The antibody Fv described here covers a largely helical face of small ribosomal subunit protein bS20 from Desulforamulus reducens. The surface is rich in lysine and arginine, and it takes in a short loop between two helices.

Target sequence: MPNIKSAIKRVEITKARTIRNASIKSAVKTAIRRYEEALAKADKEVAETALRNAMVAVDKAVTKGVLHKNAAARKKSRLTKRFNKIAG

Starting design: VH: QITLKESGPTLVKPTQTLTLTCSFSGFSLSFFGIHVGWIRQPPGKALEWLALIEDDDDTYHTTSLKTRLTISKDTSKNQVVLTMTNMDPVDTATYYCARLIDIDGEAYDVADIWGQGTTVTVSS VL: ELVLTQPPSVSAAPGQKVTISCSGSSSNVDFFSISWYQQLPGTAPKLLIYDDNQRPSGIPDRFSGSKSGTSATLGITGLQTGDEADYYCGTEDDYTTATVFGGGTELTVL

Here is the predicted structure of the unmutated complex.
């Protein structure tokens, strides 16, 4: 019966990863939304802090295996370029 | 009113280079988070994403065609140009340009407005 | 490379409900947003759904989207003959950063 126990464990692990992945995804989305809101309000200091927080959230998603490094690099590049356009 | 229109040759010979121009109005590539991309559709087949160009000239290409594709823009003319080298009969398709919007700054592009498409036939 | 699988065709009578599935082979579908496009015969595609379940202005609420795990679903209620079209899902492949479309689903309204 080892295959039955292994199948049950895989289902439980998949559920836990799905819930964890949804939490990490939500944290990235929230951090980016806060950054976008700060840019829209022209609050440069808040936007700079929110940018750093968004960069951290994206990097954590890579470390947790939720986001590939290539997609993270693209996200971070767009966030940074937008900030530099407003600051410039 | 936002519009995009593809222009270029409708018939090319194998090995020739295809150059397509996307002319658009009602928006500017200088607006942040607004990009332009190219999608093709062979007759009776599914959509295939080809390339995009971002508002700051960064470009991305589908991996299988990366060495054959070049995309560029002229912001003052509201134009994006796709060049595809070494055309082959399997490249016969309708080619669309589309406006891509970065939803909520997540670097996920959605094609919200499409051109009417231009059909390109590659034949001897 | 990410593959988005859709049924090749679905059909239903006018006034009925139909669903079209889009399933991925990886966690990309779970993390990235799903979009849906309608292509009426002889026309360019049109955006129906973005960000999994959001409708652009002008899209009636009988079109809906949902996503669970690695599978997304387009729902169409109150089917009309004008809904006969090909429907495509799309998302980002996080490795290549390219957009990937599903193979398309032909909807027939009988």

However plausible they look, all the structures and binding effects below are computed, not measured. Binder residues are marked heavy or light, and unmarked residues belong to the target. Numbering runs sequentially along each chain, with no antibody scheme. Each variant is made from, and compared with, the best design so far, called the reference.

Light N28→Y ranks higher than the starting design. The asparagine, in CDR-L1, has no steady contact with the target, whereas the tyrosine lies against V66, L67 and H68 in the short loop. A broad ring probably suits this partly nonpolar patch. The variant becomes the reference.

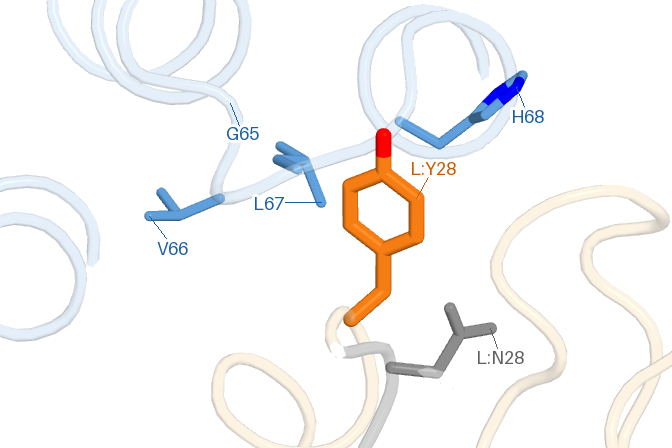
Light N28→Y beside G65, V66, L67 and H68, with the old side chain gray, the new one orange and target residues blue. These views use one predicted model apiece and draw its polar contacts as dashes; the text counts only contacts that most of the models share.

Heavy E54→D ranks far lower. In the reference, this CDR-H2 glutamate forms salt bridges with R78 and K81, and with aspartate the complex cannot be modelled confidently. The charge is the same but the side chain is one carbon shorter, which suggests that reach matters here.

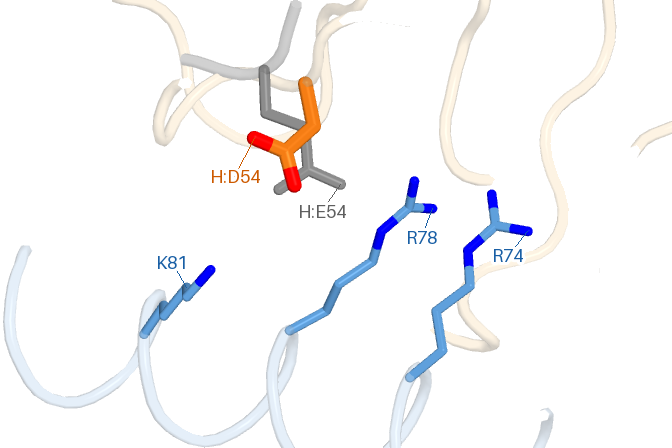
Heavy E54→D with R74, R78 and K81.

With heavy D58→W, predicted binding is sharply reduced. The aspartate, also in CDR-H2, pairs with K81, while the tryptophan variant has no reliable placement on the target. The bulky double ring may be hard to accommodate, though there are no contacts to confirm it.

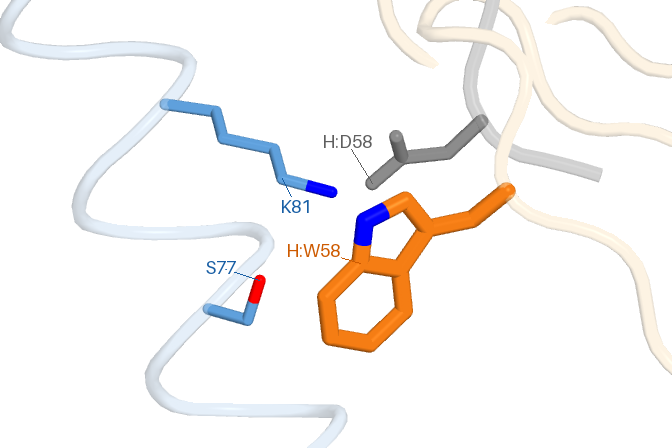
Heavy D58→W near S77 and K81.

The double edit heavy S30→Y/heavy I103→W ranks lower. The CDR-H1 serine only grazes K85, and the CDR-H3 isoleucine has no consistent partner. Two large aromatics in their place leave the binding geometry uncertain, and neither can be blamed individually.

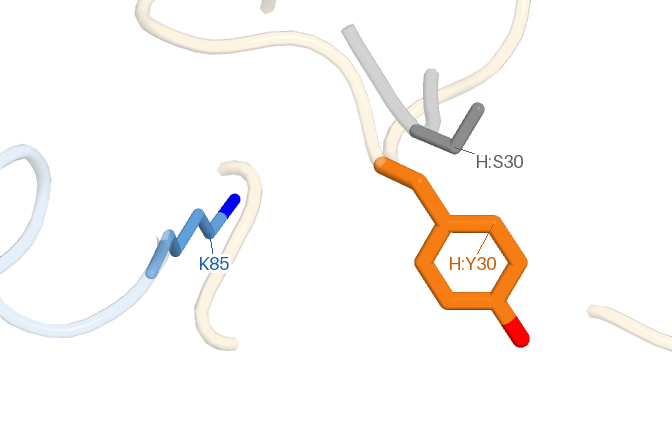
Heavy S30→Y next to K85.

Light Y28→D reduces predicted binding. The ring's packing against V66, L67 and H68 gives way to a marginal contact with N21. The binder shifts, and contacts from light F31 to V66, heavy F32 to I86 and heavy E106 to I32 are lost. Even on so basic a target, this spot appears to favor a ring over an acid.

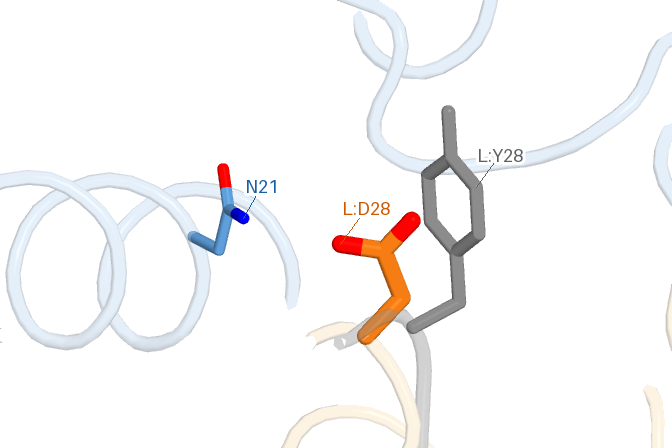
Light Y28→D with N21.

Light F31→Q/light T97→W ranks below the reference. The CDR-L1 phenylalanine normally nestles among K25, V28, A61, V66 and L67, and its backbone hydrogen-bonds to K25. The CDR-L3 threonine rests on N70 and R74, with a backbone hydrogen bond to R74. The variant gives no trustworthy structure, so lost nonpolar packing, added bulk or both could be responsible.

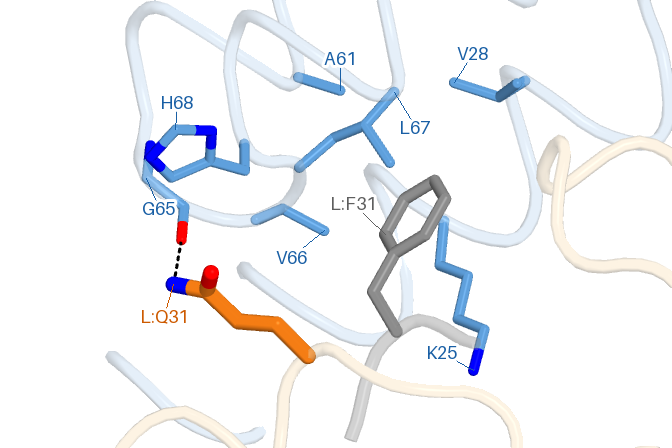
Light F31→Q among K25, V28, A61 and the loop from G65 to H68.

Light F31→H, made alone, ranks far lower. No dependable binding arrangement emerges to replace the phenylalanine's contacts. Histidine retains a ring but is smaller and more polar, probably a poor match for the hydrocarbon side chains of V28, A61, V66 and L67.

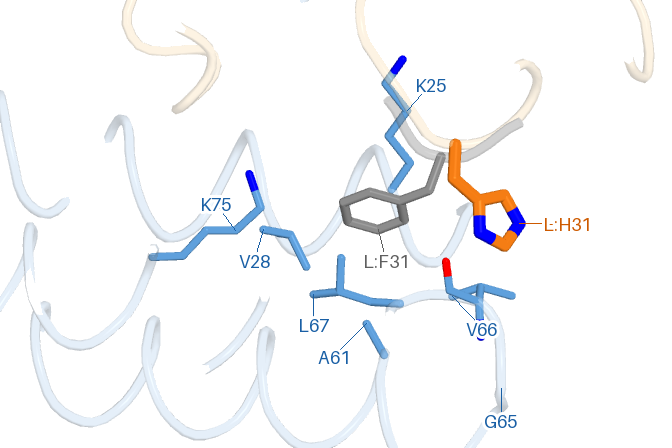
Light F31→H with target residues including K25, V28, A61, V66 and L67.

Predicted binding is reduced for heavy D58→F/light P56→F. The new heavy-chain ring only brushes K81, where the aspartate made a salt bridge, and heavy F32 loses contact with I86. Light position 56, in CDR-L2, has no steady contact before or after. The visible losses are on the heavy side, but either edit could contribute.

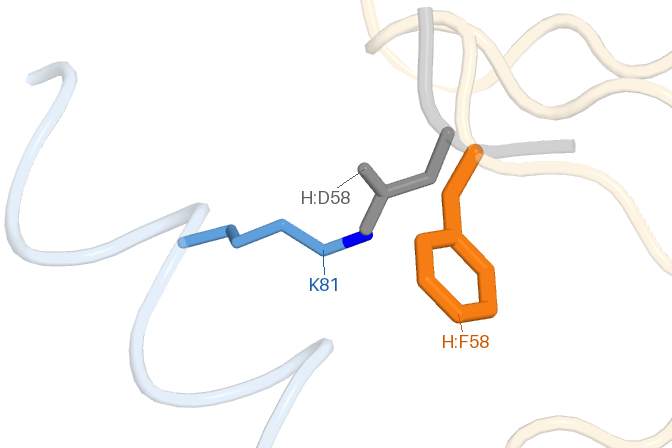
Heavy D58→F beside K81.

Heavy F31→P improves predicted binding and is carried forward. Neither residue at this CDR-H1 position makes a steady target contact. Its neighbor, heavy F32, trades K85 and I86 for packing against R78 and K81, while heavy H35 stops packing against R78. Proline restricts the backbone, so it may act indirectly by shaping the loop that presents the adjacent ring.

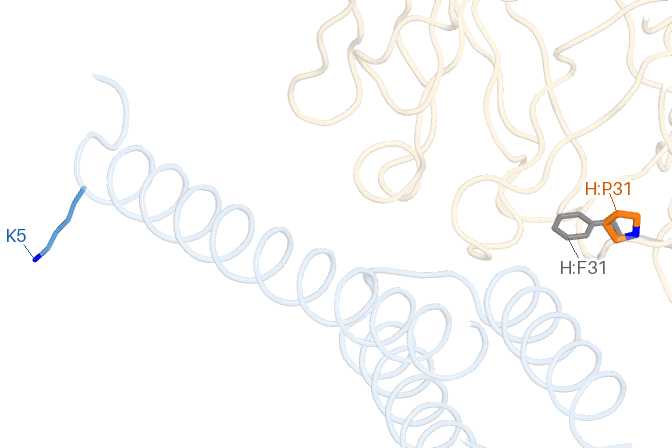
Heavy F31→P, shown with K5.

Heavy L52→Y/light F32→G ranks higher, and both edits join the reference. In CDR-H2, a leucine that scarcely reaches R74 and R78 becomes a tyrosine that hydrogen-bonds to R74. In CDR-L1, the glycine gives up the phenylalanine's packing against L67 and A71 but makes a backbone hydrogen bond to K25.

The surroundings adjust too. Light F31 gains I24, heavy F32 regains K85 and heavy Y108 hydrogen-bonds to K75. Meanwhile, R74 loses its salt bridge with heavy D109 and its hydrogen bond with light T97, and heavy D102 no longer packs against R78. The tyrosine's longer polar reach and the room left by glycine may both help, but their shares cannot be separated.

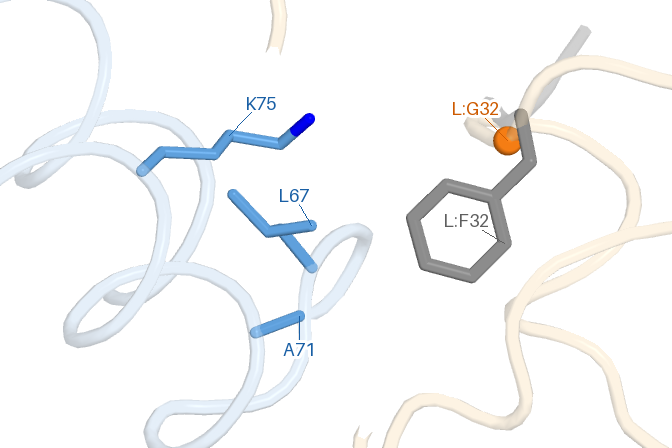
Light F32→G with L67, A71 and K75.

Heavy D102→K/light Y28→F ranks far below this new reference. The CDR-H3 aspartate forms a salt bridge with R78. The lysine finds E36 instead, but also sits near the positive charge of R82. The light-chain phenylalanine, lacking only the tyrosine's hydroxyl, has no steady hold on V66, L67 or H68. Charge reversal and the lost loop contact are both plausible causes.

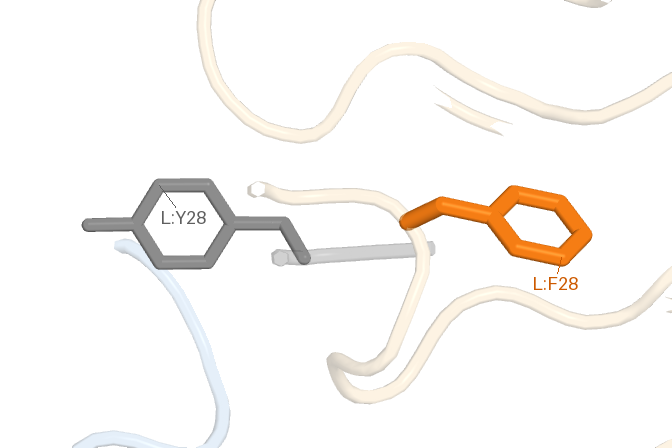
Light Y28→F, with no target residue close enough to be drawn.

For light F31→W, predicted binding is reduced. Tryptophan touches the same residues as phenylalanine (I24, K25, V28, A61, V66 and L67) and keeps the backbone hydrogen bond, so the local contacts do not explain the drop. Farther away, heavy D109 and light D30 gain polar contacts, while heavy F32, heavy E106 and heavy Y108 lose interactions with K85, I32 and K75, respectively. The larger ring may alter how the rest of the binder sits.

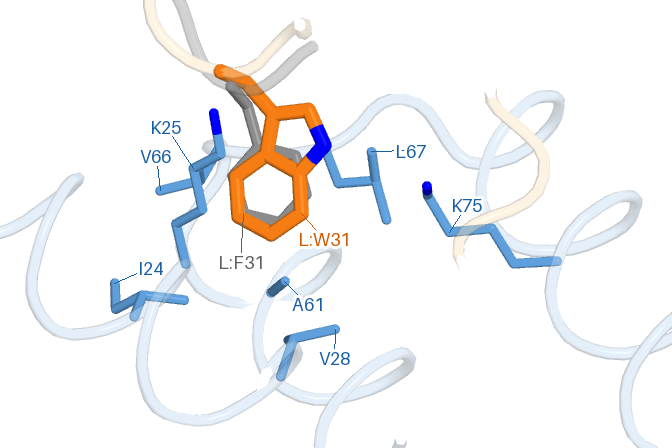
Light F31→W among I24, K25, V28, A61, V66, L67 and K75.

Heavy F32→D/light Y95→R leaves predicted binding essentially unchanged, and the reference stays. The heavy-chain ring's packing along R78, K81, R82 and K85 is exchanged for salt bridges with R82 and K85. In CDR-L3, arginine preserves the tyrosine's contact with H68 and backbone hydrogen bond to N70. Charge pairing may make up for the lost packing, since lysine and arginine offer both charged tips and nonpolar stems.

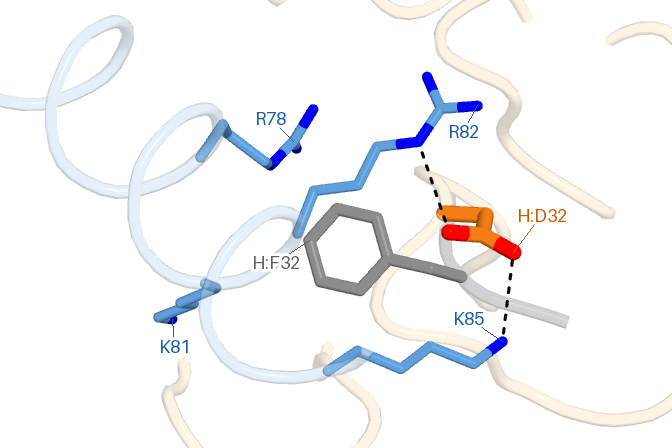
Heavy F32→D alongside R78, K81, R82 and K85.

Heavy D58→Y ranks about level with the reference and is not kept. The salt bridge with K81 dwindles to a glancing contact, while heavy D109 pairs with R74 and light D30 hydrogen-bonds to N21. The bridge therefore seems dispensable here. The earlier tryptophan and phenylalanine results may reflect the particular ring, the older reference or, for phenylalanine, the accompanying edit.

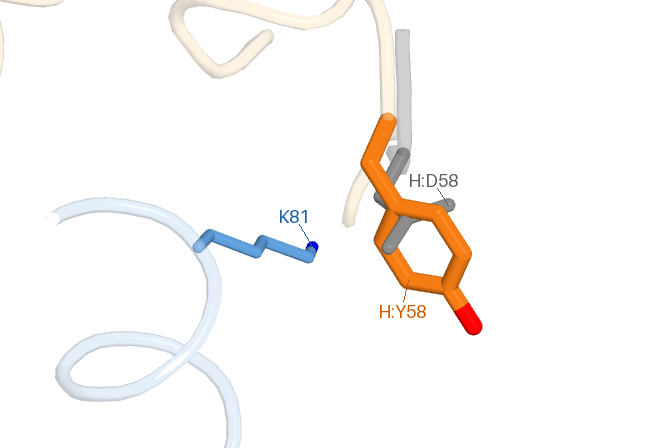
Heavy D58→Y beside K81.

Heavy D102→N/light G32→K greatly reduces predicted binding. The neutral asparagine loses the salt bridge and hardly meets R78. The lysine loses glycine's backbone hydrogen bond and only skims K25, itself positive. Light T97 gains a hydrogen bond to R74, but heavy E106 loses its packing against K29 and I32 and its hydrogen bond to K75. Both edits make the binder more positive against a basic surface, a likely cost that cannot be assigned to either alone.

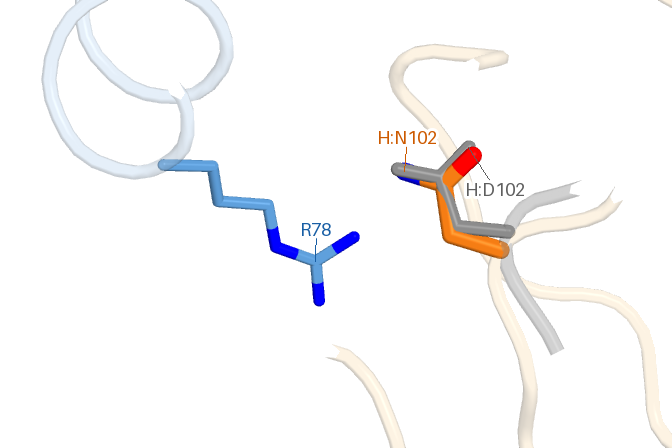
Heavy D102→N with R78.

With heavy D56→Y, predicted binding is about the same, so the reference stands. The CDR-H2 aspartate both packs against K81 and pairs with its charge. Tyrosine keeps only the packing, and heavy D109 gains a salt bridge with R74. The other acids around K81 may cushion the change.

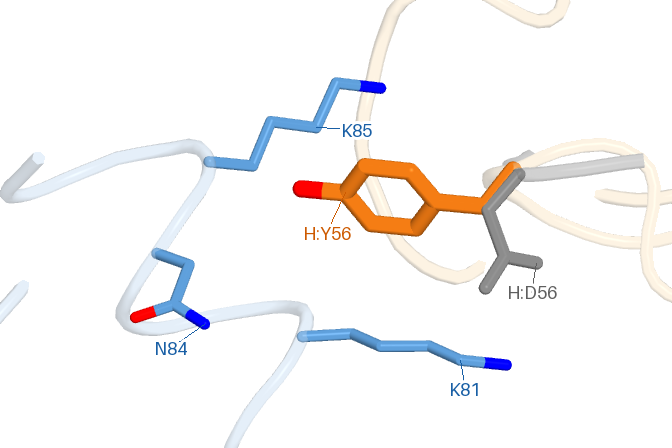
Heavy D56→Y near K81, N84 and K85.

The best design overall carries light N28→Y/heavy F31→P/heavy L52→Y/light F32→G. It ranks far higher than the start, and its interface is predicted with moderate confidence.

Final design: VH: QITLKESGPTLVKPTQTLTLTCSFSGFSLSPFGIHVGWIRQPPGKALEWLAYIEDDDDTYHTTSLKTRLTISKDTSKNQVVLTMTNMDPVDTATYYCARLIDIDGEAYDVADIWGQGTTVTVSS VL: ELVLTQPPSVSAAPGQKVTISCSGSSSYVDFGSISWYQQLPGTAPKLLIYDDNQRPSGIPDRFSGSKSGTSATLGITGLQTGDEADYYCGTEDDYTTATVFGGGTELTVL

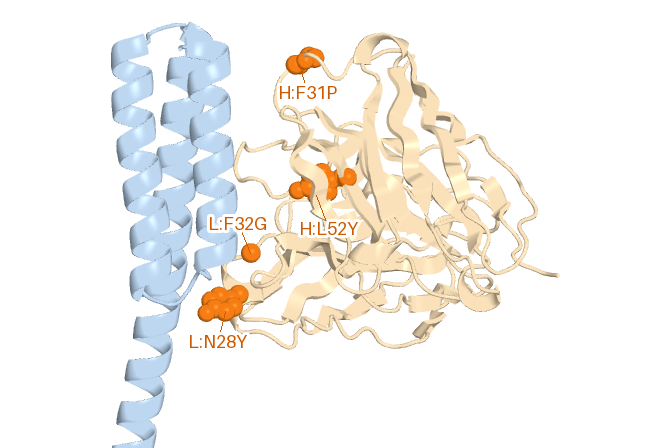
The whole final complex, with the target pale blue, the binder pale orange and the side chains that differ from the start as orange spheres.

The predictions favor a binder that brings aromatic rings to this target's nonpolar patch and acids to its basic helices. On the light chain, that means tyrosine at position 28 against V66, L67 and H68, and phenylalanine at position 31 against I24, V28, A61 and the same loop. On the heavy chain, it means a full-length glutamate at position 54 for R78 and K81, and probably aspartate at position 102 for R78, although the latter is only edited in pairs. Proline is favored at heavy 31, as is the combination of heavy Y52 near R74 and light G32 near K25.

There is more latitude at heavy 56 and heavy 58, which each accept tyrosine, and at heavy 32, where aspartate is tolerated alongside light Y95→R. The predictions argue against shortening heavy E54, placing tryptophan at heavy 58, putting aspartate at light 28, or swapping light F31 for a more polar or larger ring. Adding positive charge opposite R78 and K25 is probably best avoided too.